The target was a Knr4/Smi1-like domain-containing protein from Kineococcus.

Target sequence: MTPNSPVDRHHVVRAARRAPAAAPAARVPAPDPEADRVTRTVERLRAQWTRCGADIAAHLRPGVDEARLDAVERQLGLLMPRGARAWWRAVDGVDPVRTAYRTSAPTVGPGGWVPLTLDEAVRRASGRGPGLAAPPALLPLFARDEELIAVRLGSSRTVVELVVVSEDGEGYQHSWRVGLDELLGTWADAMLAAVHWLPDAHDWVTDPFALQALPRAELLD

Starting nanobody, numbered sequentially: EVQLVESGGGLVQPGGSLTLSCAASGSISNFYFMAWYRQAPGKKRELVAGIFVDGIRRYMDSVKGRFTISRDNAKNSVYLQMNSLRAEDTAVYYCTAESGSGPSGPGSVYWGQGTLVTVSS

In silico complex, binder last:
């Protein structure tokens, strides 16, 4: 019996040294319709934010390059779904909004979510530093107080999950799962119908009747 | 800090009327949207009626023609006139207000503690 080493499959050092072969496999230039939809939907969101003058439009950080994404995959020991890579290639979270009396993070509008930088996402995925830590194998893209929207690493699909810390503080509850492209599209539709920027107040306001009439309204809480 | 206080709940017979009131206090005024939700025991919470700062009103289908929402912006208050009450209107009614600014940040929604309405013969 030649056991595939009894070493834990969590023995990261040895897995990391073998990961370079997976990176060359990612060199295959096949089309990815899901990732393309993510890219197009991000462009739609950016156009909508810009058109209404929302604070987030002026505070989006430039996307990261492929080398940074490859390094994160090696660090975490798992591959990002290609749609998640498309997200961070397009934007790398937000810079704070500075006013005369406070600094705050701008939100996407629907749900009040703050896009995380890749660095912050990795920090939370490792369980270090301030803010809500992500569950194992989840990489957060957005945060709101005690909740995260996170993508499942190692999956061929780009599926995100709403993650809430359980009442005992030792576990996590999952509320819904959805494709990242569908979530972003739902946000874009919500900004047309129900979630409006108020330039004078520097704030979002929601018509809950219009919001709940949208498809997949449970994603917009 | 914003506090919403509901009042006006009680016991009423079918076909009767009640007026619910909700007053907002604290550092925020000029709420852009104020609304009433309700929740019967064991049921999902549902949006009943809402009113924008400019007076545009919205209602769930089952209450249209029976309920009227109004607001008094000077008092930061919202009212729900409920007529032709039915057994299925029995619930705890919650007032909400959505601010355009404040210490809680953009898009904050504040909730009251609720007032019970019981419609029973």
């Amino acid at each position: 019996m030649t056991p595939n080493s009894p070493v834990d499959r969590h023995h990261v050092v040895r897995a990391a040294r073998r990961a370079p072969a997976a990176a060359p496999a990612a060199r295959v230039p096949a089309p990815d319709p899901e990732a393309d939809r993510v890219t197009r939907t991000v462009e739609r969101l950016r156009a909508q934010w810009t058109r209404c003058g929302a604070d987030i439009a002026a505070h989006l950080r430039p996307g990261v390059d492929e080398a940074r994404l490859d390094a994160v995959e090696r660090q975490l020991g798992l591959l990002m779904p290609r749609g998640a890579r498309a997200w961070w290639r397009a934007v790398d979270g937000v810079d704070p909004v500075r006013t005369a009396y406070r600094t705050s993070a701008p939100t996407v509008g629907p749900g009040g979510w703050v896009p995380l930088t890749l660095d912050e996402a990795v920090r939370r995925a490792s369980g270090r530093g301030p803010g809500l830590a992500a569950p194992p194998a989840l990489l957060p893209l957005f945060a709101r107080d005690e909740e995260l929207i996170a993508v499942r690493l190692g999956s061929s699909r780009t599926v995100v999950e709403l993650v809430v810390v359980s009442e005992d503080g030792e576990g996590y509850q999952h509320s819904w799962r959805v494709g990242l492209d569908e979530l972003l599209g739902t946000w874009a539709d919500a900004m047309l119908a129900a979630v409006h920027w108020l330039p004078d107040a520097h704030d979002w306001v929601t018509d809950p009747f219009a919001l709940q009439a949208l498809p997949r309204a449970e994603l917009l809480d | 800090e914003v506090q919403l206080v509901e009042s006006g709940g009680g016991l009423v017979q079918p076909g009767g009327s009640l007026t619910l009131s909700c007053a907002a206090s604290g550092s925020i005024s000029n709420f852009y949207f104020m609304a009433w939700y309700r929740q019967a025991p064991g049921k999902k919470r549902e949006l009943v009626a809402g009113i924008f700062v400019d007076g545009i009103r919205r209602y769930m289908d089952s209450v249209k023609g029976r309920f009227t929402i109004s607001r008094d912006n000077a008092k930061n208050s919202v009212y729900l006139q409920m007529n032709s009450l039915r057994a299925e209107d029995t619930a705890v009614y919650y007032c909400t207000a959505e601010s355009g600014s404040g210490p809680s940040g953009p898009g904050s929604v504040y909730w009251g503690q609720g007032t019970l309405v019981t419609v029973s013969s």

All structures were computed, and each substitution's effect was inferred from the predicted interface rather than measured.

The first step combined Glu98Gln and Pro106Asp in the binder's CDR3. Glu98 had rested against target Val205 and Thr206, hydrogen-bonding to the latter's backbone, while Pro106 had grazed target Trp204. What the pair did, basically, was boost predicted binding, and this variant became the template, the design on which further substitutions were made. The pose shifted, leaving Gln98 brushing target Thr206 and Pro208, and Asp106 without a steady partner. These sparse contacts did not explain the gain.

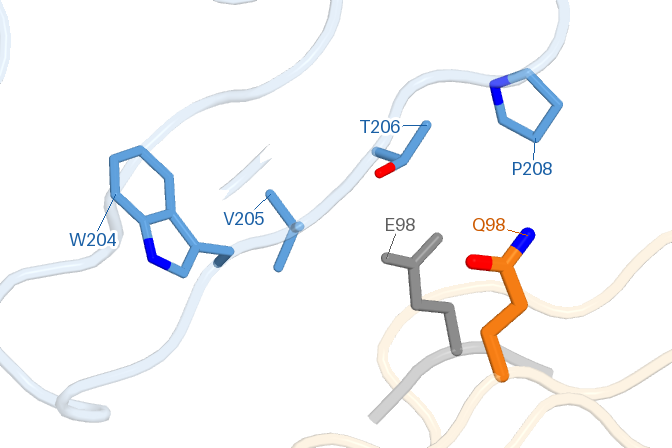
Glu98Gln near target Trp204, Val205, Thr206 and Pro208, with the old side chain gray, the new one orange and target residues blue. Here and below, any dashes link polar atoms that lie close in one sampled model; only those that persist from model to model count as bonds in the text.

Next came Tyr32Leu and Phe33Asp in CDR1, where Tyr32 lay against target Val205 and Phe33 against target Pro208 and Phe209. According to the structural model, the pair sharply decreased binding, and it was dropped. No reliable pose emerged. A charge on that nonpolar patch was probably costly, though losing the tyrosine may also have mattered.

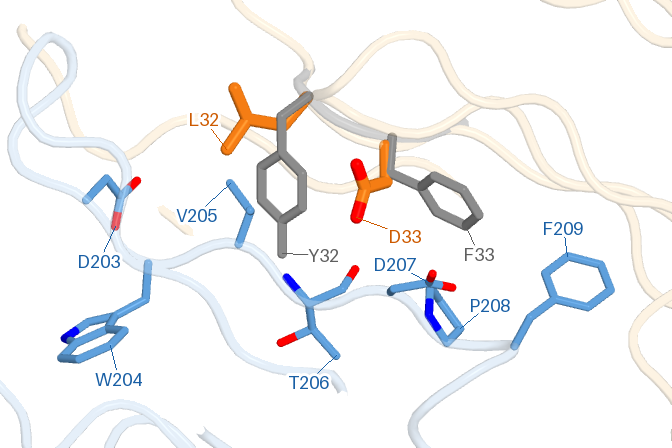
Tyr32Leu and Phe33Asp, laid onto the template's pose, beside target residues Asp203 through Phe209.

Phe33Glu alone then replaced the ring that met target Pro208 and Phe209. In this variant, the predicted interaction was greatly weakened, so the template stood. Again the binder could not be placed with confidence, suggesting that a carboxylate, which favors water, was a poor partner for these hydrophobic residues.

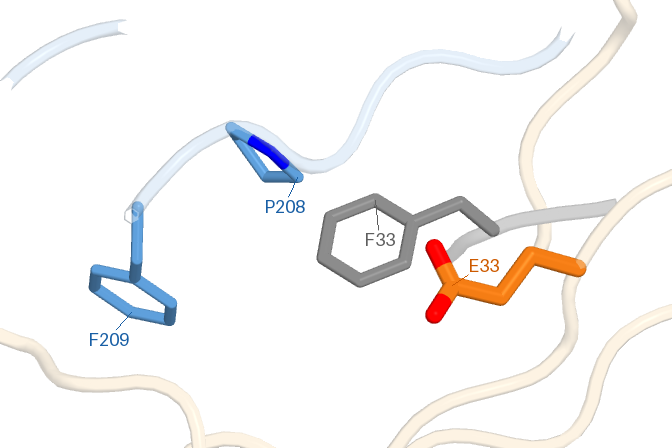
Phe33Glu with target Pro208 and Phe209.

Ser99Gly and Gly105Arg changed two CDR3 residues that had no steady target contact. With both included, the binder was expected to outbind the template by a wide margin, and both were carried forward. In a shifted pose, Gly99 skimmed target Leu198, Ala201, Asp203 and Val205, and Arg105 just reached Asp203. Binder Met60 settled on target Phe209 and binder Gln98 on target Val205, while binder Arg58 lost its salt bridge to target Asp207. Better overall seating may have explained the gain, but neither substitution was tested alone.

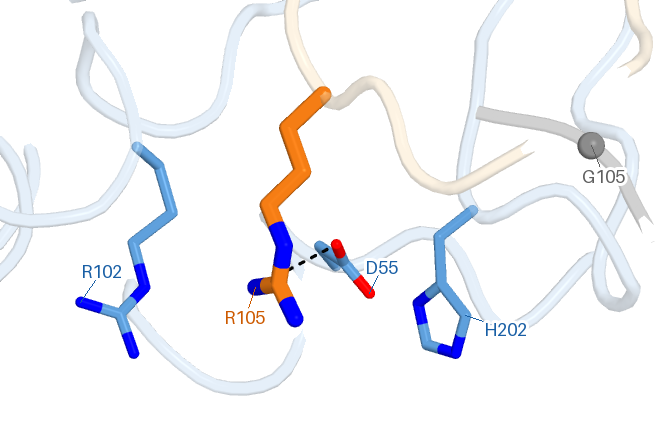
Gly105Arg, with the old binder laid onto the new pose, near target Asp55, Arg102 and His202.

The following step paired Arg58Met in CDR2 with Ser104Arg in CDR3. Arg58 had leaned on target Phe209, and Ser104 had lightly touched target Ala201, His202 and Asp203. The prediction for the pair: probable severe impairment, so neither was kept. With no dependable pose to inspect, the cause remained unclear.

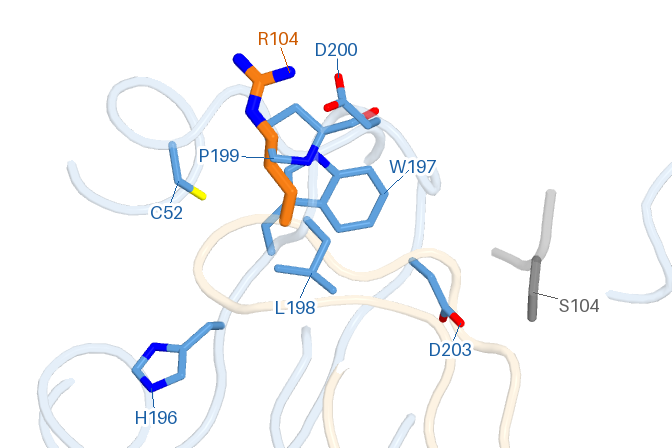
Ser104Arg, laid onto the template's pose, with target residues including His196, Trp197, Leu198 and Asp203.

Gly99Tyr and Arg105Trp put aromatic rings into CDR3, where Gly99 had skimmed the target around Leu198 and Val205, and Arg105 had brushed target Asp203. Their net effect was to reduce modelled binding, and they were discarded. Tyr99 found no steady partner, Trp105 made a backbone hydrogen bond to target Arg102, and binder Tyr32 came off target Leu198. The bulkier loop may have fitted less well.

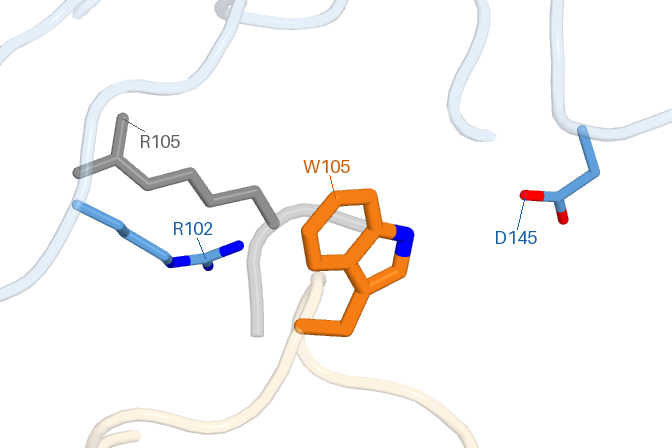
Arg105Trp, with the old binder laid onto the new pose, near target Arg102 and Asp145.

Phe33Leu altered the CDR1 residue lying against target Pro208 and Phe209. According to the model, it increased binding, and it joined the template. Leu33 kept the Pro208 contact, binder Phe52 took up Phe209, and binder Tyr32 left target Leu198. Unlike the acidic replacements, leucine preserved a nonpolar surface, and its smaller size may have made room for Phe52.

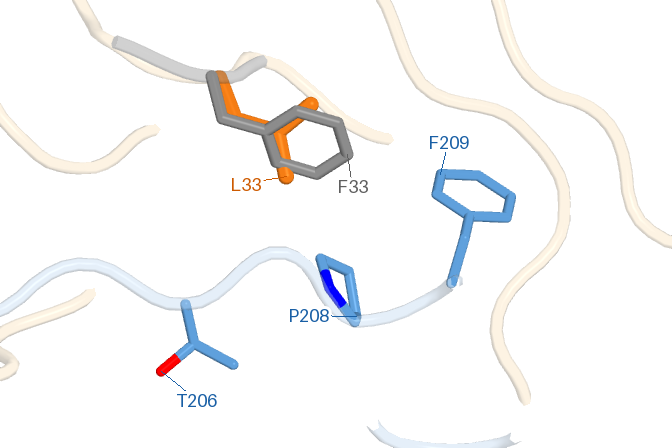
Phe33Leu with target Thr206, Pro208 and Phe209.

Tyr32Val shortened the neighboring side chain, which rested on target Val205. In this variant, the computed interaction was weakened, and tyrosine stayed. Val32 met both Leu198 and Val205 of the target, but a small branched group presumably could not replace the broad face of a ring.

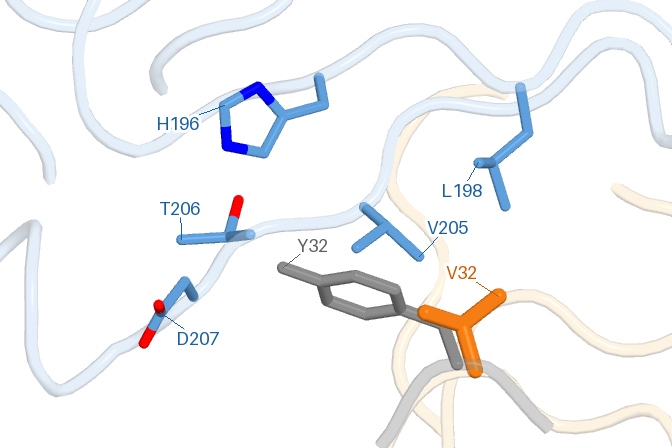
Tyr32Val with target His196, Leu198, Val205, Thr206 and Asp207.

Gly50Leu added a side chain in CDR2, where glycine had only grazed target Phe209. With it included, the binder was predicted to track the template closely, and it was not adopted. Leu50 sat against target Pro208 and Phe209. Binder Tyr32 and Leu33 gained contact with target Leu198 and Val205, respectively, and the Arg58 salt bridge to target Asp207 returned. However, binder Phe52 lost Phe209, so gains and losses may have cancelled.

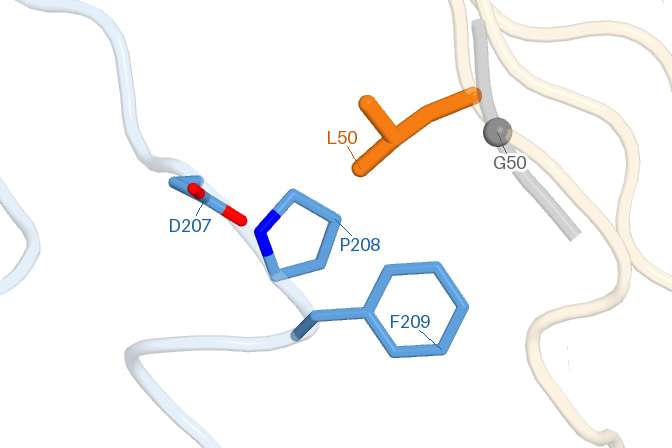
Gly50Leu with target Asp207, Pro208 and Phe209.

Ser108Thr added a methyl group to a CDR3 residue in faint contact with target Asp203. The computed verdict: a probable wash, leaving the template unchanged. Thr108 remained just as peripheral, which likely explained the result, although binder Asp106 gained a backbone hydrogen bond to Asp203.

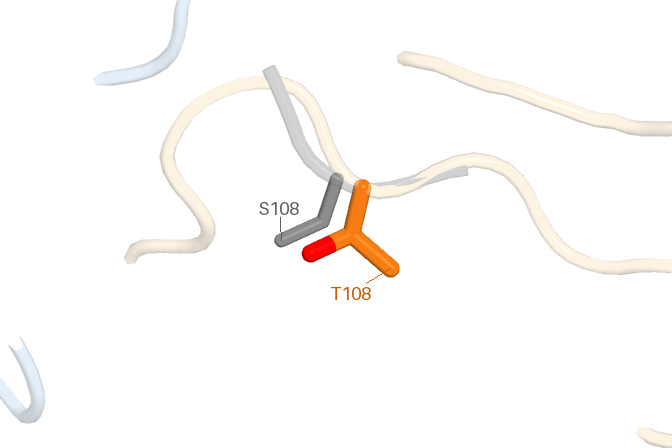
Ser108Thr, with no target residue near enough to be drawn.

Arg58Trp and Asp106Asn came together. Arg58 had lain against target Phe209, and Asp106 had brushed target Arg102, Ser104 and Asp203. What they did, basically, was leave predicted binding about where it was, and neither was retained. The pose was different, with Trp58 on target Leu198 and Ala201 and Asn106 on target Arg144, so the tie was no evidence that these residues suited the template's arrangement.

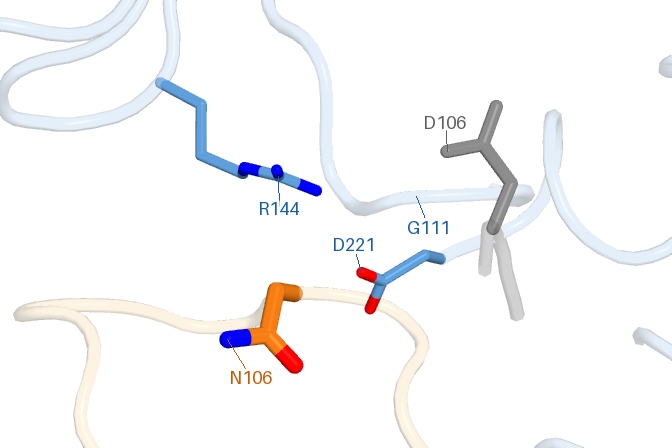
Asp106Asn, with the old binder laid onto the new pose, near target Gly111, Arg144 and Asp221.

Phe52Ser removed the CDR2 ring that covered target Asp207 and Phe209. The model indicated decreased binding, so Phe52 remained. Ser52 made no lasting contact. Binder Tyr32 regained target Leu198 and binder Arg58 its salt bridge to Asp207, but these apparently could not repay the lost hydrophobic packing.

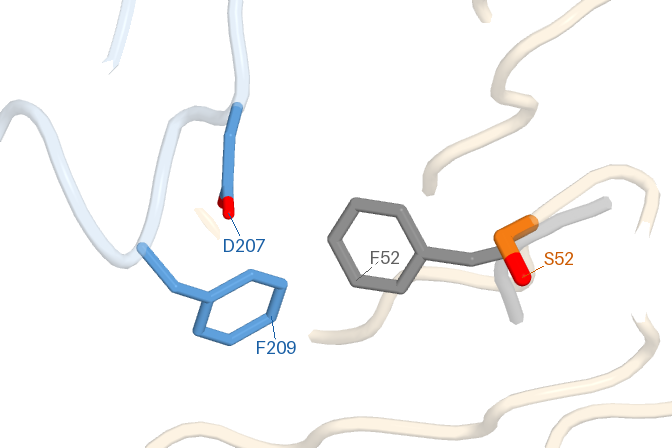
Phe52Ser with target Asp207 and Phe209.

Tyr59Lys in CDR2 was then paired with Ser104Leu. Tyr59 had just reached target Phe209, and binder Ser104 the target's own Ser104. Carrying both, the binder was expected to roughly match the template, which stayed in place. Lys59 still grazed Phe209, while Leu104 nestled against target Tyr101 and His202. Position 59 may have been too marginal to matter here, and the new packing brought no evident net benefit.

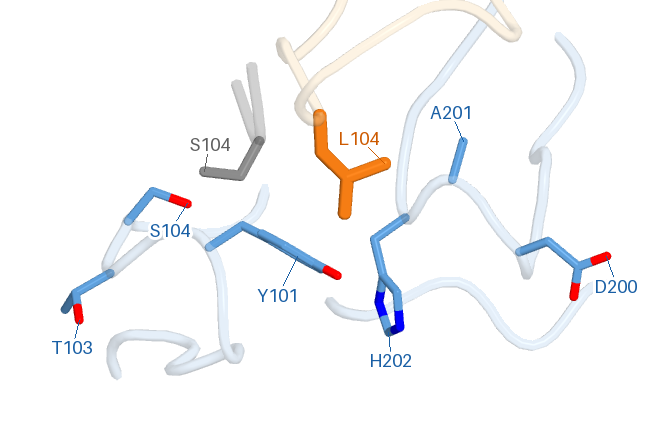
Ser104Leu with target residues including Tyr101, Thr103, Ser104 and His202.

Tyr32Asn put a small amide in place of the ring on target Val205. Its predicted effect: probable heavy impairment, and it was rejected. Asn32 touched target Leu198 and Val205, as valine had, but its polarity probably made it an even poorer match for those nonpolar side chains.

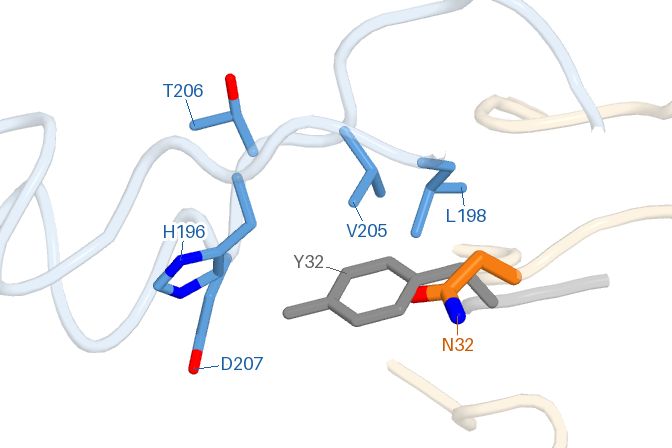
Tyr32Asn with target His196, Leu198, Val205, Thr206 and Asp207.

Phe52Leu and Ser104Asp replaced the ring on target Asp207 and Phe209 and the serine grazing target Ser104. What this combination did was cut modelled binding steeply, and it was set aside. Asp104 formed hydrogen bonds with target Tyr101, Thr103 and Ser104, but Leu52 had no stable contact. As with Phe52Ser, losing the ring was a likely cause, though a cost from the aspartate could not be excluded.

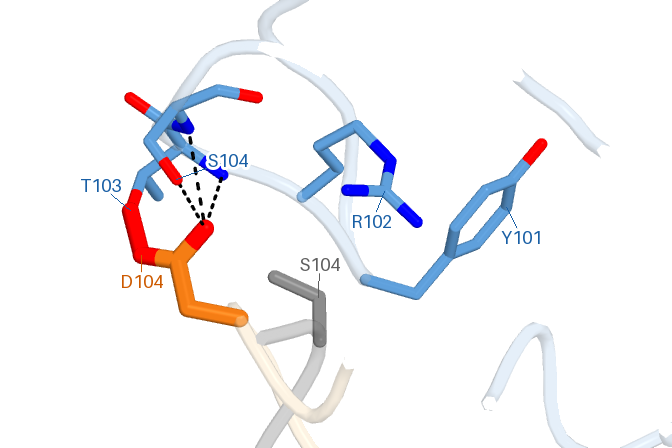
Ser104Asp with target Tyr101, Arg102, Thr103 and Ser104.

Tyr32Met and Ser104Ile changed the binder's contact with target Val205 and its light touch on target Ser104. According to the model, binding decreased greatly, and the template held. Met32 lay on target Leu198 and Val205, while Ile104 met target Arg102 and His202 and made a backbone hydrogen bond to Thr103. Binder Gln98 and Asp106 also gained packing on target Thr206 and Pro106, respectively. The missing tyrosine plausibly outweighed these additions, although its share was not isolated.

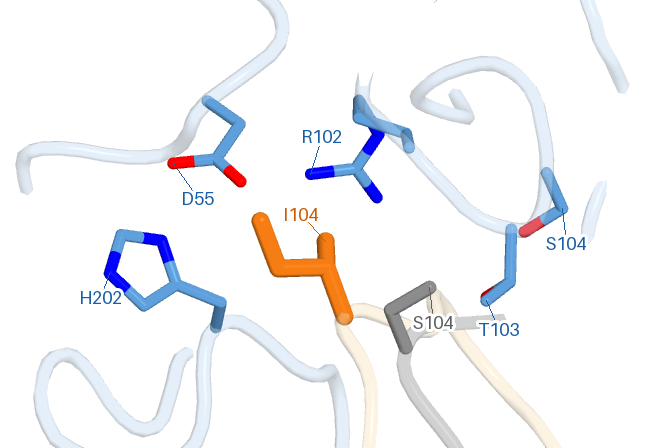
Ser104Ile with target Asp55, Arg102, Thr103, Ser104 and His202.

Tyr59Phe in CDR2 and Pro103Gly in CDR3 altered residues that had only brushed target Phe209 and Asp203, respectively. In this variant, the predicted interaction was strengthened, and both were kept. Phe59 still skimmed Phe209, Gly103 lightly touched target Arg102, and binder Asp106 came to rest on target Trp197. Exchanging rigid proline for glycine may have let the loop settle, but removing the tyrosine hydroxyl could also have contributed.

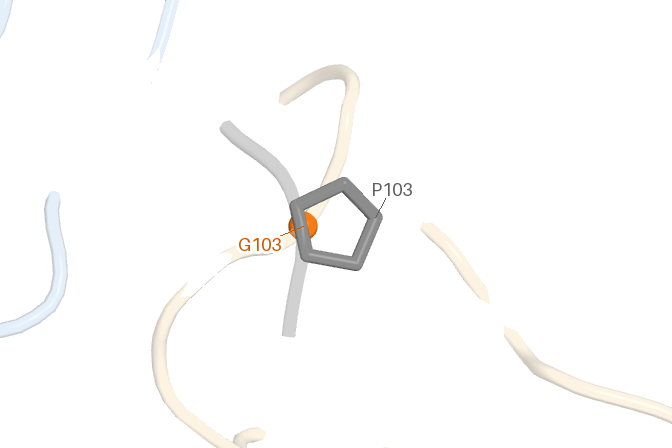
Pro103Gly, with no target residue within drawing range.

That variant was the best overall, with predicted binding far above the start. It carried Phe33Leu, Tyr59Phe, Glu98Gln, Ser99Gly, Pro103Gly, Gly105Arg and Pro106Asp.

Final sequence: EVQLVESGGGLVQPGGSLTLSCAASGSISNFYLMAWYRQAPGKKRELVAGIFVDGIRRFMDSVKGRFTISRDNAKNSVYLQMNSLRAEDTAVYYCTAQGGSGGSRDGSVYWGQGTLVTVSS

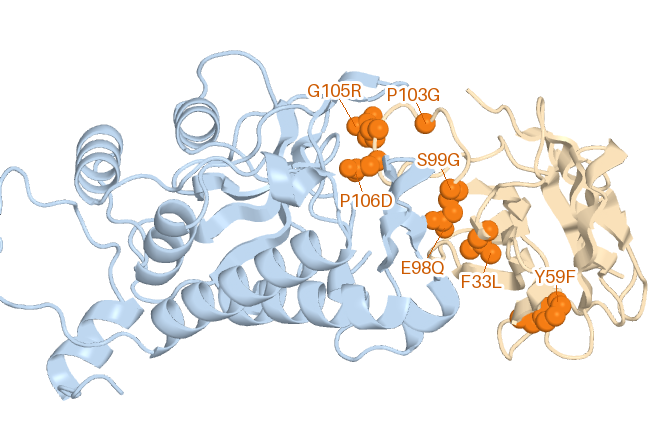
The whole final complex, with the target pale blue, the binder pale orange and side chains that differ from the start as orange spheres.

The predictions favored a binder that covered the target's Val205 to Phe209 stretch with largely nonpolar side chains. On the binder, that meant tyrosine at 32 over Val205 and Thr206, leucine at 33 on Pro208, and phenylalanine at 52 across Asp207 and Phe209. Binder Leu47, Arg58 and Met60 completed the packing around Phe209.

In CDR3, they favored glycines at 99 and 103 among polar residues, although each was introduced as half of a pair. In the confidently modelled final complex, Gln98 hydrogen-bonded to the backbone of target Thr206, Arg105 formed a salt bridge with target Asp145, and Asp106 hydrogen-bonded to target Thr107 while resting against Trp197 and Trp204.

The choices to avoid, by these predictions, were an acid at binder position 33, loss of the ring at 32 or 52, and bulky aromatics at 99 and 105 together. Extra contacts elsewhere did not rescue any variant lacking Tyr32 or Phe52.